# Tuning a minibinder against a hemerythrin-like protein

The target is a hemerythrin-like metal-binding protein from Desulfurobacteriaceae, possibly one domain of a larger protein.

Target sequence: MGALIEPKDLPLTAYEGMNAVHLRELGILNRLYSALGGEADDSEVEKLFREFIEDVENHFSYEEELMKLTYFFAFDCHHGEHNRVRQELKEVFNRWLKTKDRKAALNYFESTFKPWIVEHINTMDTVTAQWVAKSLFNIGGALPG

Starting binder, 66 residues: ELERLRRLLRREVREPDAPELARQAFEAFERAYRRWRRRGRPPTESERSTMEFNAAVVRHFARLRR

Structure prediction before any mutation:
Amino acid sequence: MGALIEPKDLPLTAYEGMNAVHLRELGILNRLYSALGGEADDSEVEKLFREFIEDVENHFSYEEELMKLTYFFAFDCHHGEHNRVRQELKEVFNRWLKTKDRKAALNYFESTFKPWIVEHINTMDTVTAQWVAKSLFNIGGALPG
Amino acid sequence: ELERLRRLLRREVREPDAPELARQAFEAFERAYRRWRRRGRPPTESERSTMEFNAAVVRHFARLRR
């Protein structure tokens, strides 16, 4: 089973902290995808799925704290999109727990999550990262000066 | 409505001093808007969220010029 998202296809932002979190998530996501499509048993898939859910929560919380720290003017919209996806993933995971339907889970990641994460990084995260990088640079410059 | 909002945002990013980030935000808004128009049905939740986010970016920088 090939990777769901190749590292070269993961967009980069202006803030390296966010790039690192996105890269960590890519690794976890690709392992879960491989397990769903391969020979791993349902217990190993469940373990990886829980790891992915935890990673997404850490990813979203990290970005939300950066947005709060820097008073990002579009926090409500970005936070709202994170909340939509948090709920979506909860529903997808609960369906996995109930049905163990690998085809349904694979379809979700291929057809919904992958296009979403690439677009989300290219739109909301790109603007957020540029704002965060600029804001933190300005705070550092003012404080030392 | 969305078409009226689109025209207002386009005017803002055509100003000579519009920041590059505002121009990028309008381009993202325009992509979602055009996709919605071609389908002929209400925007998906994600499309609406994208348009709202990018409109907020453009409006933020327009307010700074006042």

The site is mostly helical. One stretch of the target presents Cys77, His78, Glu81 and Arg84, another presents Glu119, Thr123, Met124, Val127, Thr128, Gln130 and Trp131, and a loop adds Phe72, Phe73 and Ala74. The binder faces it with its second and third helices.

Nothing here is measured: all structures and binding effects are computed. Each variant is built from and compared with the baseline, the best design up to that point.

## 1. F53M and V57N

Do F53M and V57N disrupt the binder's association with the target?

Yes, association is predicted to be severely disrupted. In the binder's third helix, Phe53 rests against the target's Phe72, Ala74, Cys77, Met124 and Val127, while Val57 meets Phe73 and Val127. The variant has no reliable bound arrangement. A flexible methionine and a polar asparagine probably suit this greasy patch poorly, though their effects cannot be separated. The baseline stays.

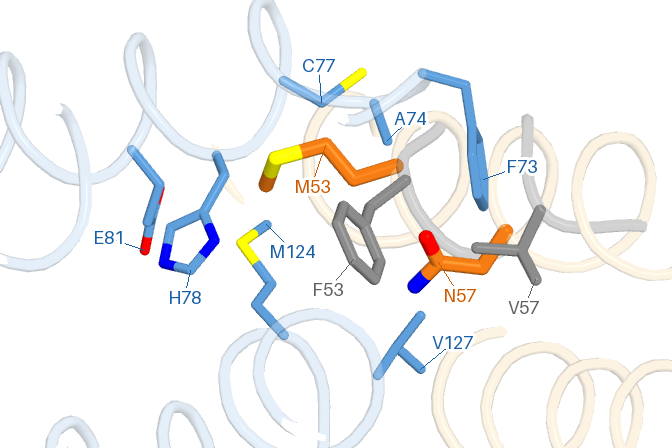
F53M and V57N laid onto the baseline's pose near target Phe73, Cys77, Met124 and Val127, with old side chains gray, new ones orange and target residues blue. The close-ups each come from a single predicted structure, whose polar contacts are dashed; the description keeps to bonds found in a majority of the models.

## 2. E45G and S46A

Imagine a binder that differs from the baseline only by E45G and S46A. How would its affinity compare?

Its predicted affinity is higher. Early in the third helix, Glu45 leans on the target's Arg84, whereas Gly45 only grazes Arg84 and Glu81. Position 46 remains marginal. Elsewhere, binder Arg31 gains a salt bridge to Glu119, Phe53 reaches His78, and Ser49 presses against Glu81, to which it already hydrogen-bonds. Smaller side chains may let the helix settle more snugly. Both mutations are kept.

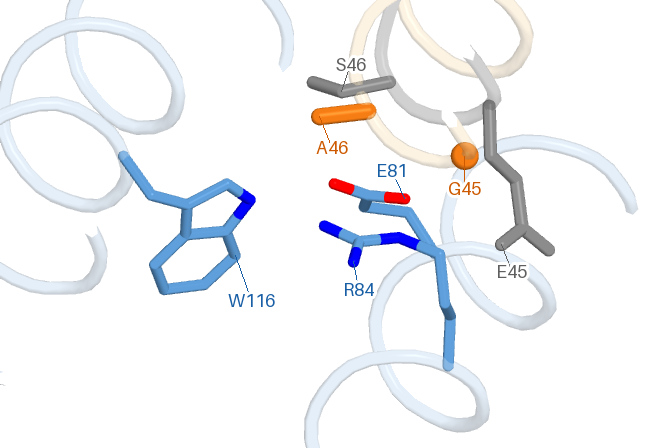
E45G and S46A beside target Glu81, Arg84 and Trp116.

## 3. A28G

With A28G, is binding tightened or loosened?

Loosened, according to the prediction. Alanine and glycine at this second-helix position both just brush the target's Thr123. Binder Arg31 gains a hydrogen bond to the backbone of target Asn122, and binder Thr50 settles against Thr123, so the contacts do not explain the decline. Glycine's flexibility may unsettle the helix. Ala28 stays.

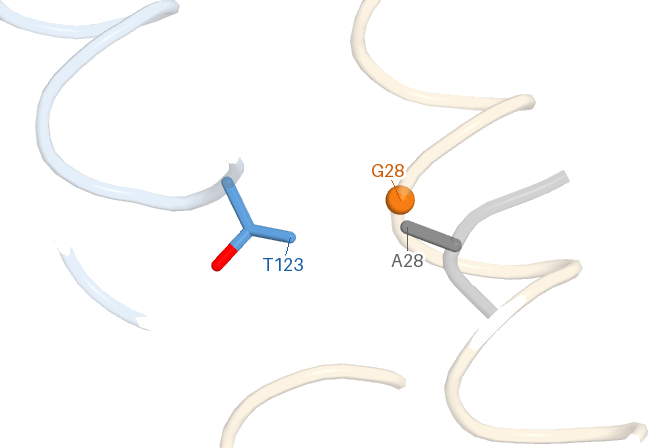
A28G next to target Thr123.

## 4. F53L and V57Y

Where does the F53L, V57Y variant stand relative to the baseline in binding the target?

Far behind, as modelled. The contacts of binder Phe53 and Val57 across the hydrophobic patch give way to an uncertain placement. Leucine is nonpolar but lacks the broad, flat ring, and tyrosine may be too large for valine's spot by target Phe73 and Val127. Neither mutation is adopted.

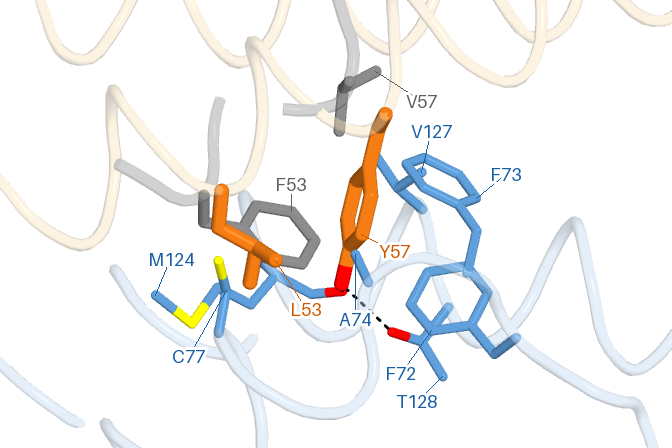
F53L and V57Y near target Phe72, Phe73, Met124 and Val127.

## 5. S49Y and F53I

Will the target be bound less tightly after S49Y and F53I?

Yes, much less tightly, the calculation suggests. Binder Ser49 hydrogen-bonds to the target's Glu81, one helical turn from Phe53, and with both replaced no dependable complex emerges. Tyrosine may not fit where a small hydroxyl side chain does, and branched isoleucine is unlikely to cover the surface that the ring covers. The baseline is unchanged.

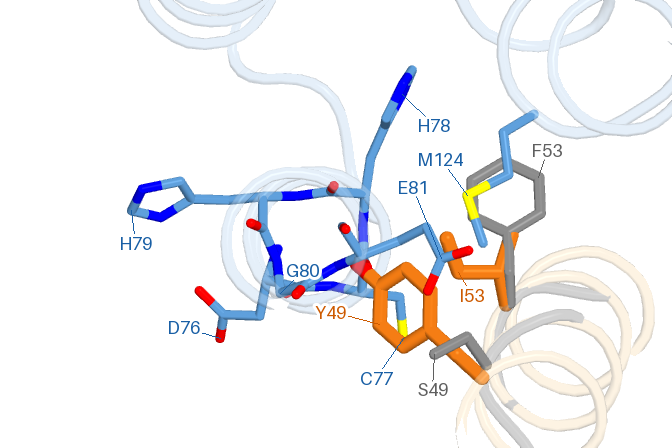
S49Y and F53I laid onto the baseline's pose near target Cys77, His78, Glu81 and Met124.

## 6. A28L and L64A

Do A28L and L64A disrupt association with the target?

Yes, the predicted disruption is large. Binder Leu28 sits more fully against the target's Thr123 than alanine does, but Phe53 loses touch with His78. Position 64, near the binder's end, has no lasting target contact in either form. The larger residue 28 may shift the binder, or losing Leu64 may weaken its fold. Both mutations are dropped.

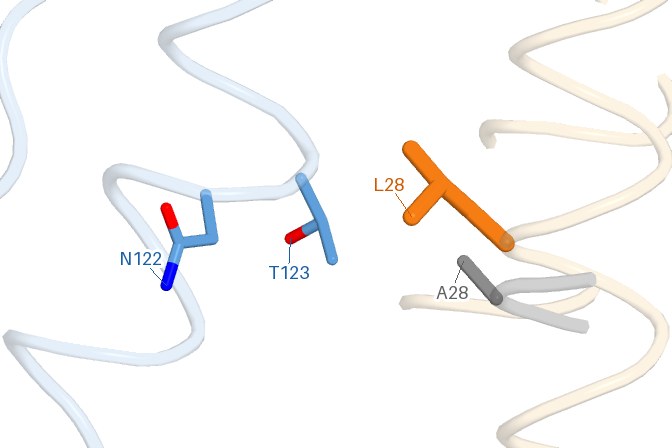
A28L beside target Asn122 and Thr123.

## 7. E52D and A56G

Suppose the binder differs from the baseline only by E52D and A56G. How would its affinity compare?

Its computed affinity is much lower. Binder residue 52 skims the target's Cys77 either way. Ala56 lightly touches Phe73 and Ala74, and Gly56 only Phe73. Binder Arg35 gains a salt bridge to Glu119, but Phe53 loses His78. Both new residues favor helices less than those they replace, which could loosen the segment carrying Phe53. The baseline holds.

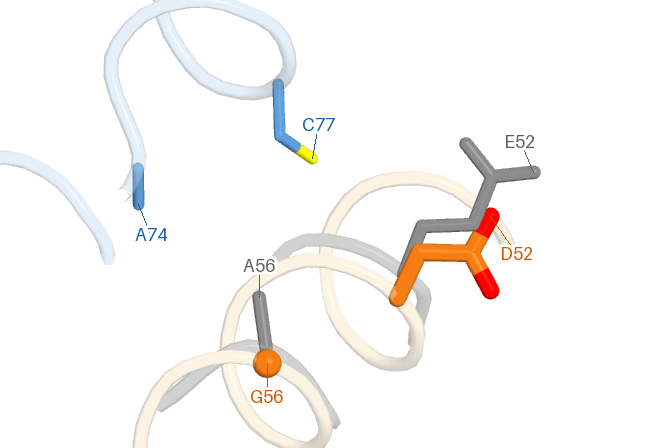
E52D and A56G near target Ala74 and Cys77.

## 8. T50L

Does T50L tighten or loosen binding?

It is predicted to tighten it. In the binder's third helix, Thr50 only grazes the target's Met124, while Leu50 lies against Glu119 and Thr123. Leucine's longer reach probably lets it cover the carbon-rich parts of these polar side chains, and it also suits a helix better. The salt bridge to Glu119 passes from binder Arg31 to Arg35. T50L joins the baseline.

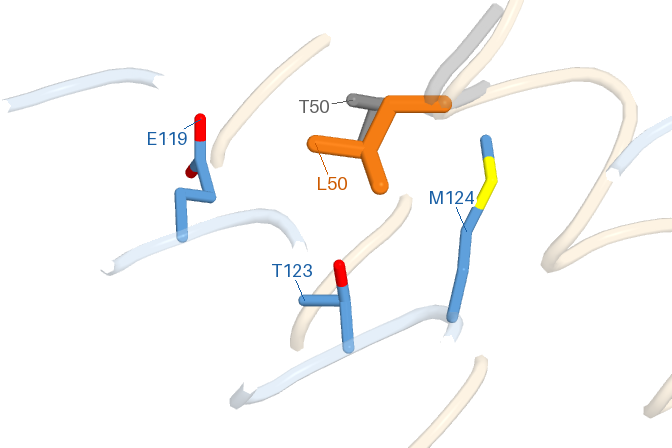
T50L near target Glu119, Thr123 and Met124.

## 9. L21I and A25S

How does the L21I, A25S variant stand against the baseline in binding the target?

It comes out ahead in the prediction. In the binder's second helix, Leu21 meets the target's Val127 and Gln130, while Ile21 keeps only Val127. Ser25 brushes Val127, where alanine makes no consistent contact. The fit around that valine may improve, but these small shifts offer no clear explanation. Both mutations carry forward.

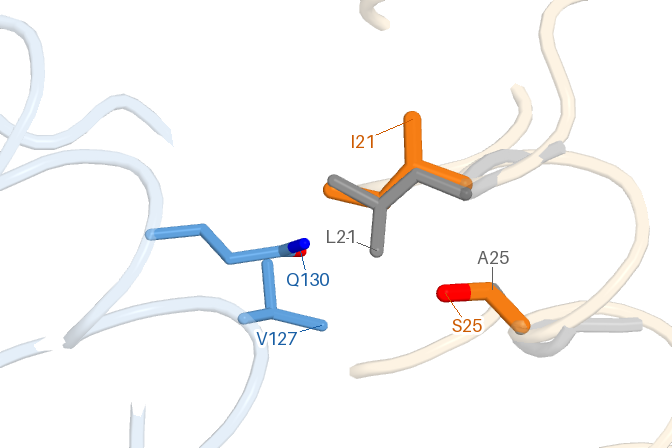
L21I and A25S near target Val127 and Gln130.

## 10. F61Y and R63G

Will the target be held less tightly after F61Y and R63G?

No, it is expected to be held about as tightly. Late in the third helix, binder Tyr61 rests on the target's Phe73, which Phe61 scarcely reaches. Neither arginine nor glycine at binder position 63 engages the target. The fuller aromatic contact brings no evident net gain, and the baseline stays.

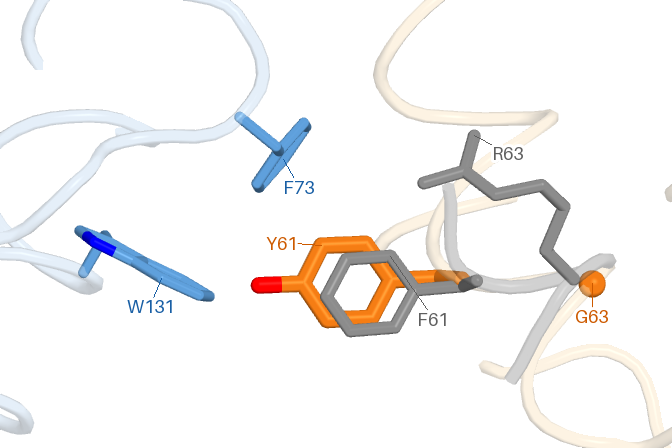
F61Y and R63G, with target Phe73 and Trp131.

## 11. S25G and G45A

Do S25G and G45A disrupt the binder's association with the target?

Yes, the modelled association is weaker. Binder Gly25 gives up serine's light touch on the target's Val127, and Ala45 grazes Arg84 but no longer Glu81. Binder Phe61 gains contact with Phe73, yet Ile21 leaves Val127 and Phe53 leaves His78. Either a more flexible second helix or an added methyl at 45 might disturb the seating. Neither mutation is kept.

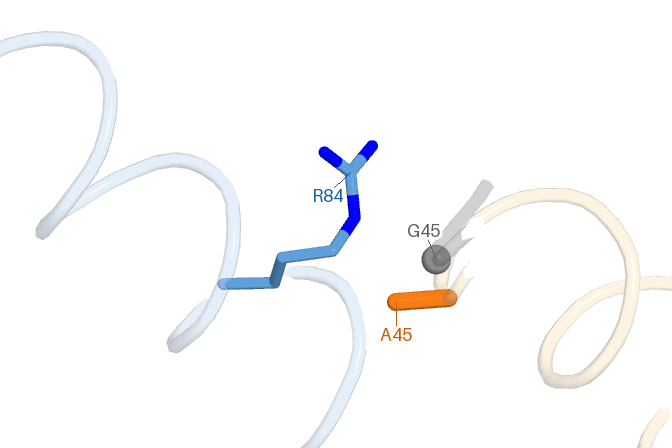
G45A beside target Arg84.

## 12. F53V and H60M

Picture the baseline with only F53V and H60M added. How would its affinity compare?

The predicted affinity is far lower. Binder Phe53 spans the hydrophobic patch and His60 lies against the target's Phe73, but the variant finds no trustworthy position on the target. Valine is probably too small to stand in for phenylalanine, and methionine removes a second ring from the interface. The baseline remains.

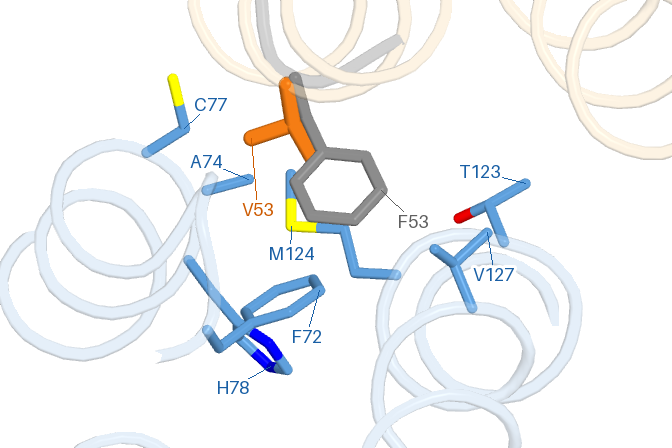
F53V laid onto the baseline's pose among target Phe72, Ala74, Cys77, His78, Met124 and Val127.

## 13. W36M, R38A and F61Y

With W36M, R38A and F61Y, is binding tightened or loosened?

Tightened, by the look of the prediction. Binder positions 36 and 38, in the second helix, make no sustained target contact before or after. Tyr61 again rests on the target's Phe73, but that contact brings no net gain in variant 10, so it cannot simply take the credit. The other two mutations may act through the binder's own structure. All three enter the baseline.

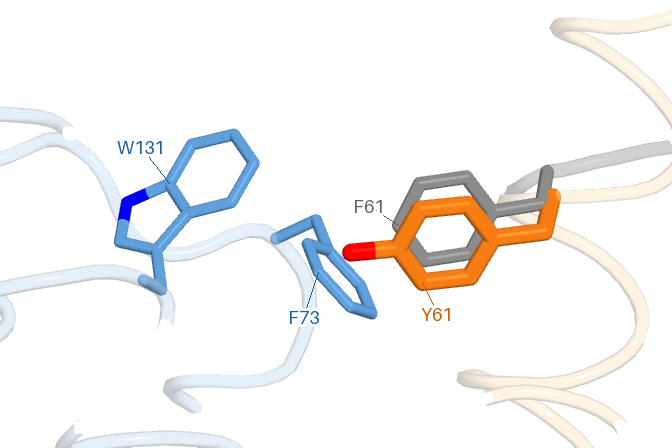
F61Y near target Phe73 and Trp131.

## 14. E52D

Where does the E52D variant stand relative to the baseline?

Roughly level in computed binding. Binder residue 52 keeps its negative charge and its glancing contact with the target's Cys77, so side-chain length seems to matter little here. This points toward A56G as the costlier mutation in variant 7, although the baseline has since changed. Glu52 stays.

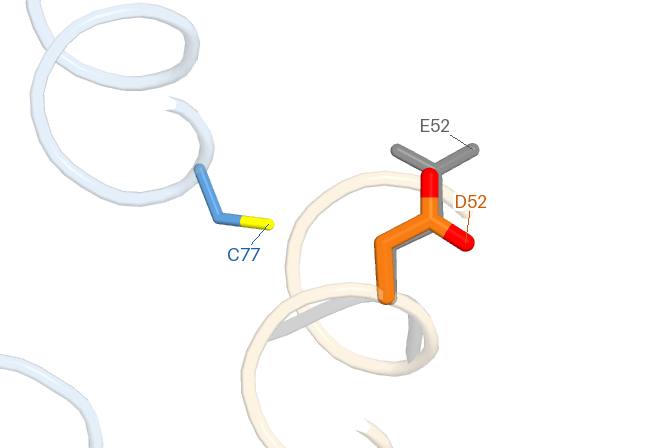
E52D beside target Cys77.

## 15. S25L and N54Q

Will S25L and N54Q leave the target less tightly bound?

Yes, the model has it much less tightly bound. Binder Leu25 presses on the target's Val127, which serine only brushes, while residue 54 stays at the fringe of Thr123. Binder His60 loses a contact that the baseline makes with target Trp131. Extra bulk at either position may tilt the binder, so a fuller local contact need not help overall. Both mutations are dropped.

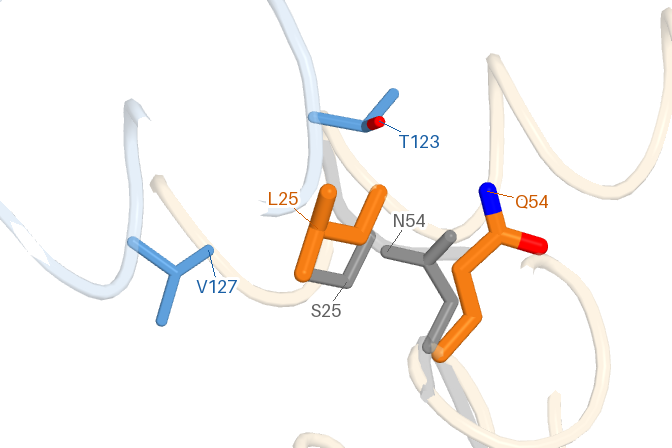
S25L and N54Q near target Thr123 and Val127.

## 16. S49G and L50A

Do S49G and L50A disrupt association with the target?

Yes, association is predicted to weaken. The binder loses Ser49's hydrogen bond and close fit with the target's Glu81, along with Leu50's cover of Glu119 and Thr123. Gly49 and Ala50 merely graze Met124, and the salt bridge from binder Arg35 to Glu119 disappears. The shorter residues seem unable to reach their partners. The baseline holds.

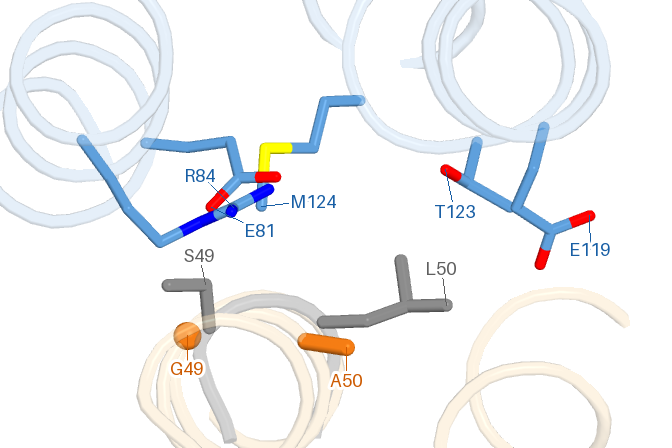
S49G and L50A near target Glu81, Glu119, Thr123 and Met124.

## 17. A28V and L50V

If the binder differs from the baseline only by A28V and L50V, how does its affinity compare?

It is expected to be much lower. In this baseline, binder Ala28 already sits against the target's Thr123, so valine adds no new partner. Val50 loses Glu119 and Thr123 and only skims Met124, as threonine and alanine do. Short reach at 50 may be compounded by crowding at 28 and valine's modest liking for helices. Neither mutation is adopted.

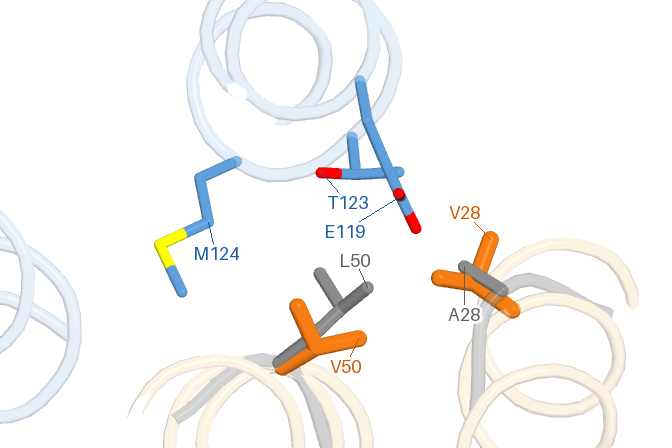
A28V and L50V near target Glu119, Thr123 and Met124.

## 18. R63G

With R63G, is binding tightened or loosened?

Seemingly neither, as computed. Binder residue 63 makes no persistent target contact as arginine or glycine, and this close to the chain's end, added flexibility probably costs little. Arg63 stays.

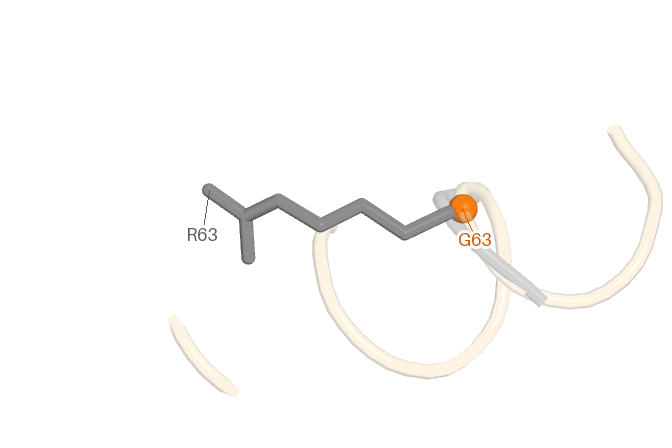
R63G, with no target residue close enough to be drawn.

## What this target wants from a binder

The best design is variant 13, which carries L21I, A25S, W36M, R38A, E45G, S46A, T50L and F61Y. It is predicted to bind far better than the starting binder, with a confidently modelled interface.

Final sequence: ELERLRRLLRREVREPDAPEIARQSFEAFERAYRRMRARGRPPTGAERSLMEFNAAVVRHYARLRR

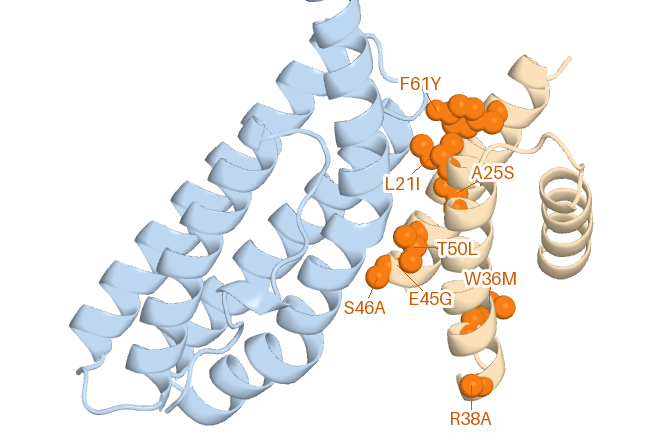
The whole final complex, with the target pale blue, the binder pale orange and side chains that differ from the start as orange spheres.

The predictions favor a hydrophobic center on the binder's third helix. Phe53 spreads its ring over the target's Phe72, Ala74, Cys77, His78, Met124 and Val127, with compact Val57 beside it. Every variant replacing Phe53 loses a reliable pose, though each also changes another interface residue. Binder His60 and Tyr61 add rings against target Phe73, and His60 also meets Trp131.

The clearest single gain is leucine at binder position 50, long enough to reach the target's Glu119 and Thr123. Around it, the favored design has a small hydrogen-bonding Ser49 for Glu81, a positive Arg35 for Glu119, and very small residues at 45 and 46. On the second helix, it places nonpolar Ile21 and small Ser25 by Val127, and Ala28 against Thr123.

The predictions argue against replacing Phe53, shortening Leu50, adding bulk at 25 or 28, and putting glycine at 25, 28, 49 or 56. Of these cautions, only glycine at 28 is tested alone, and the rest are inferred from paired mutations.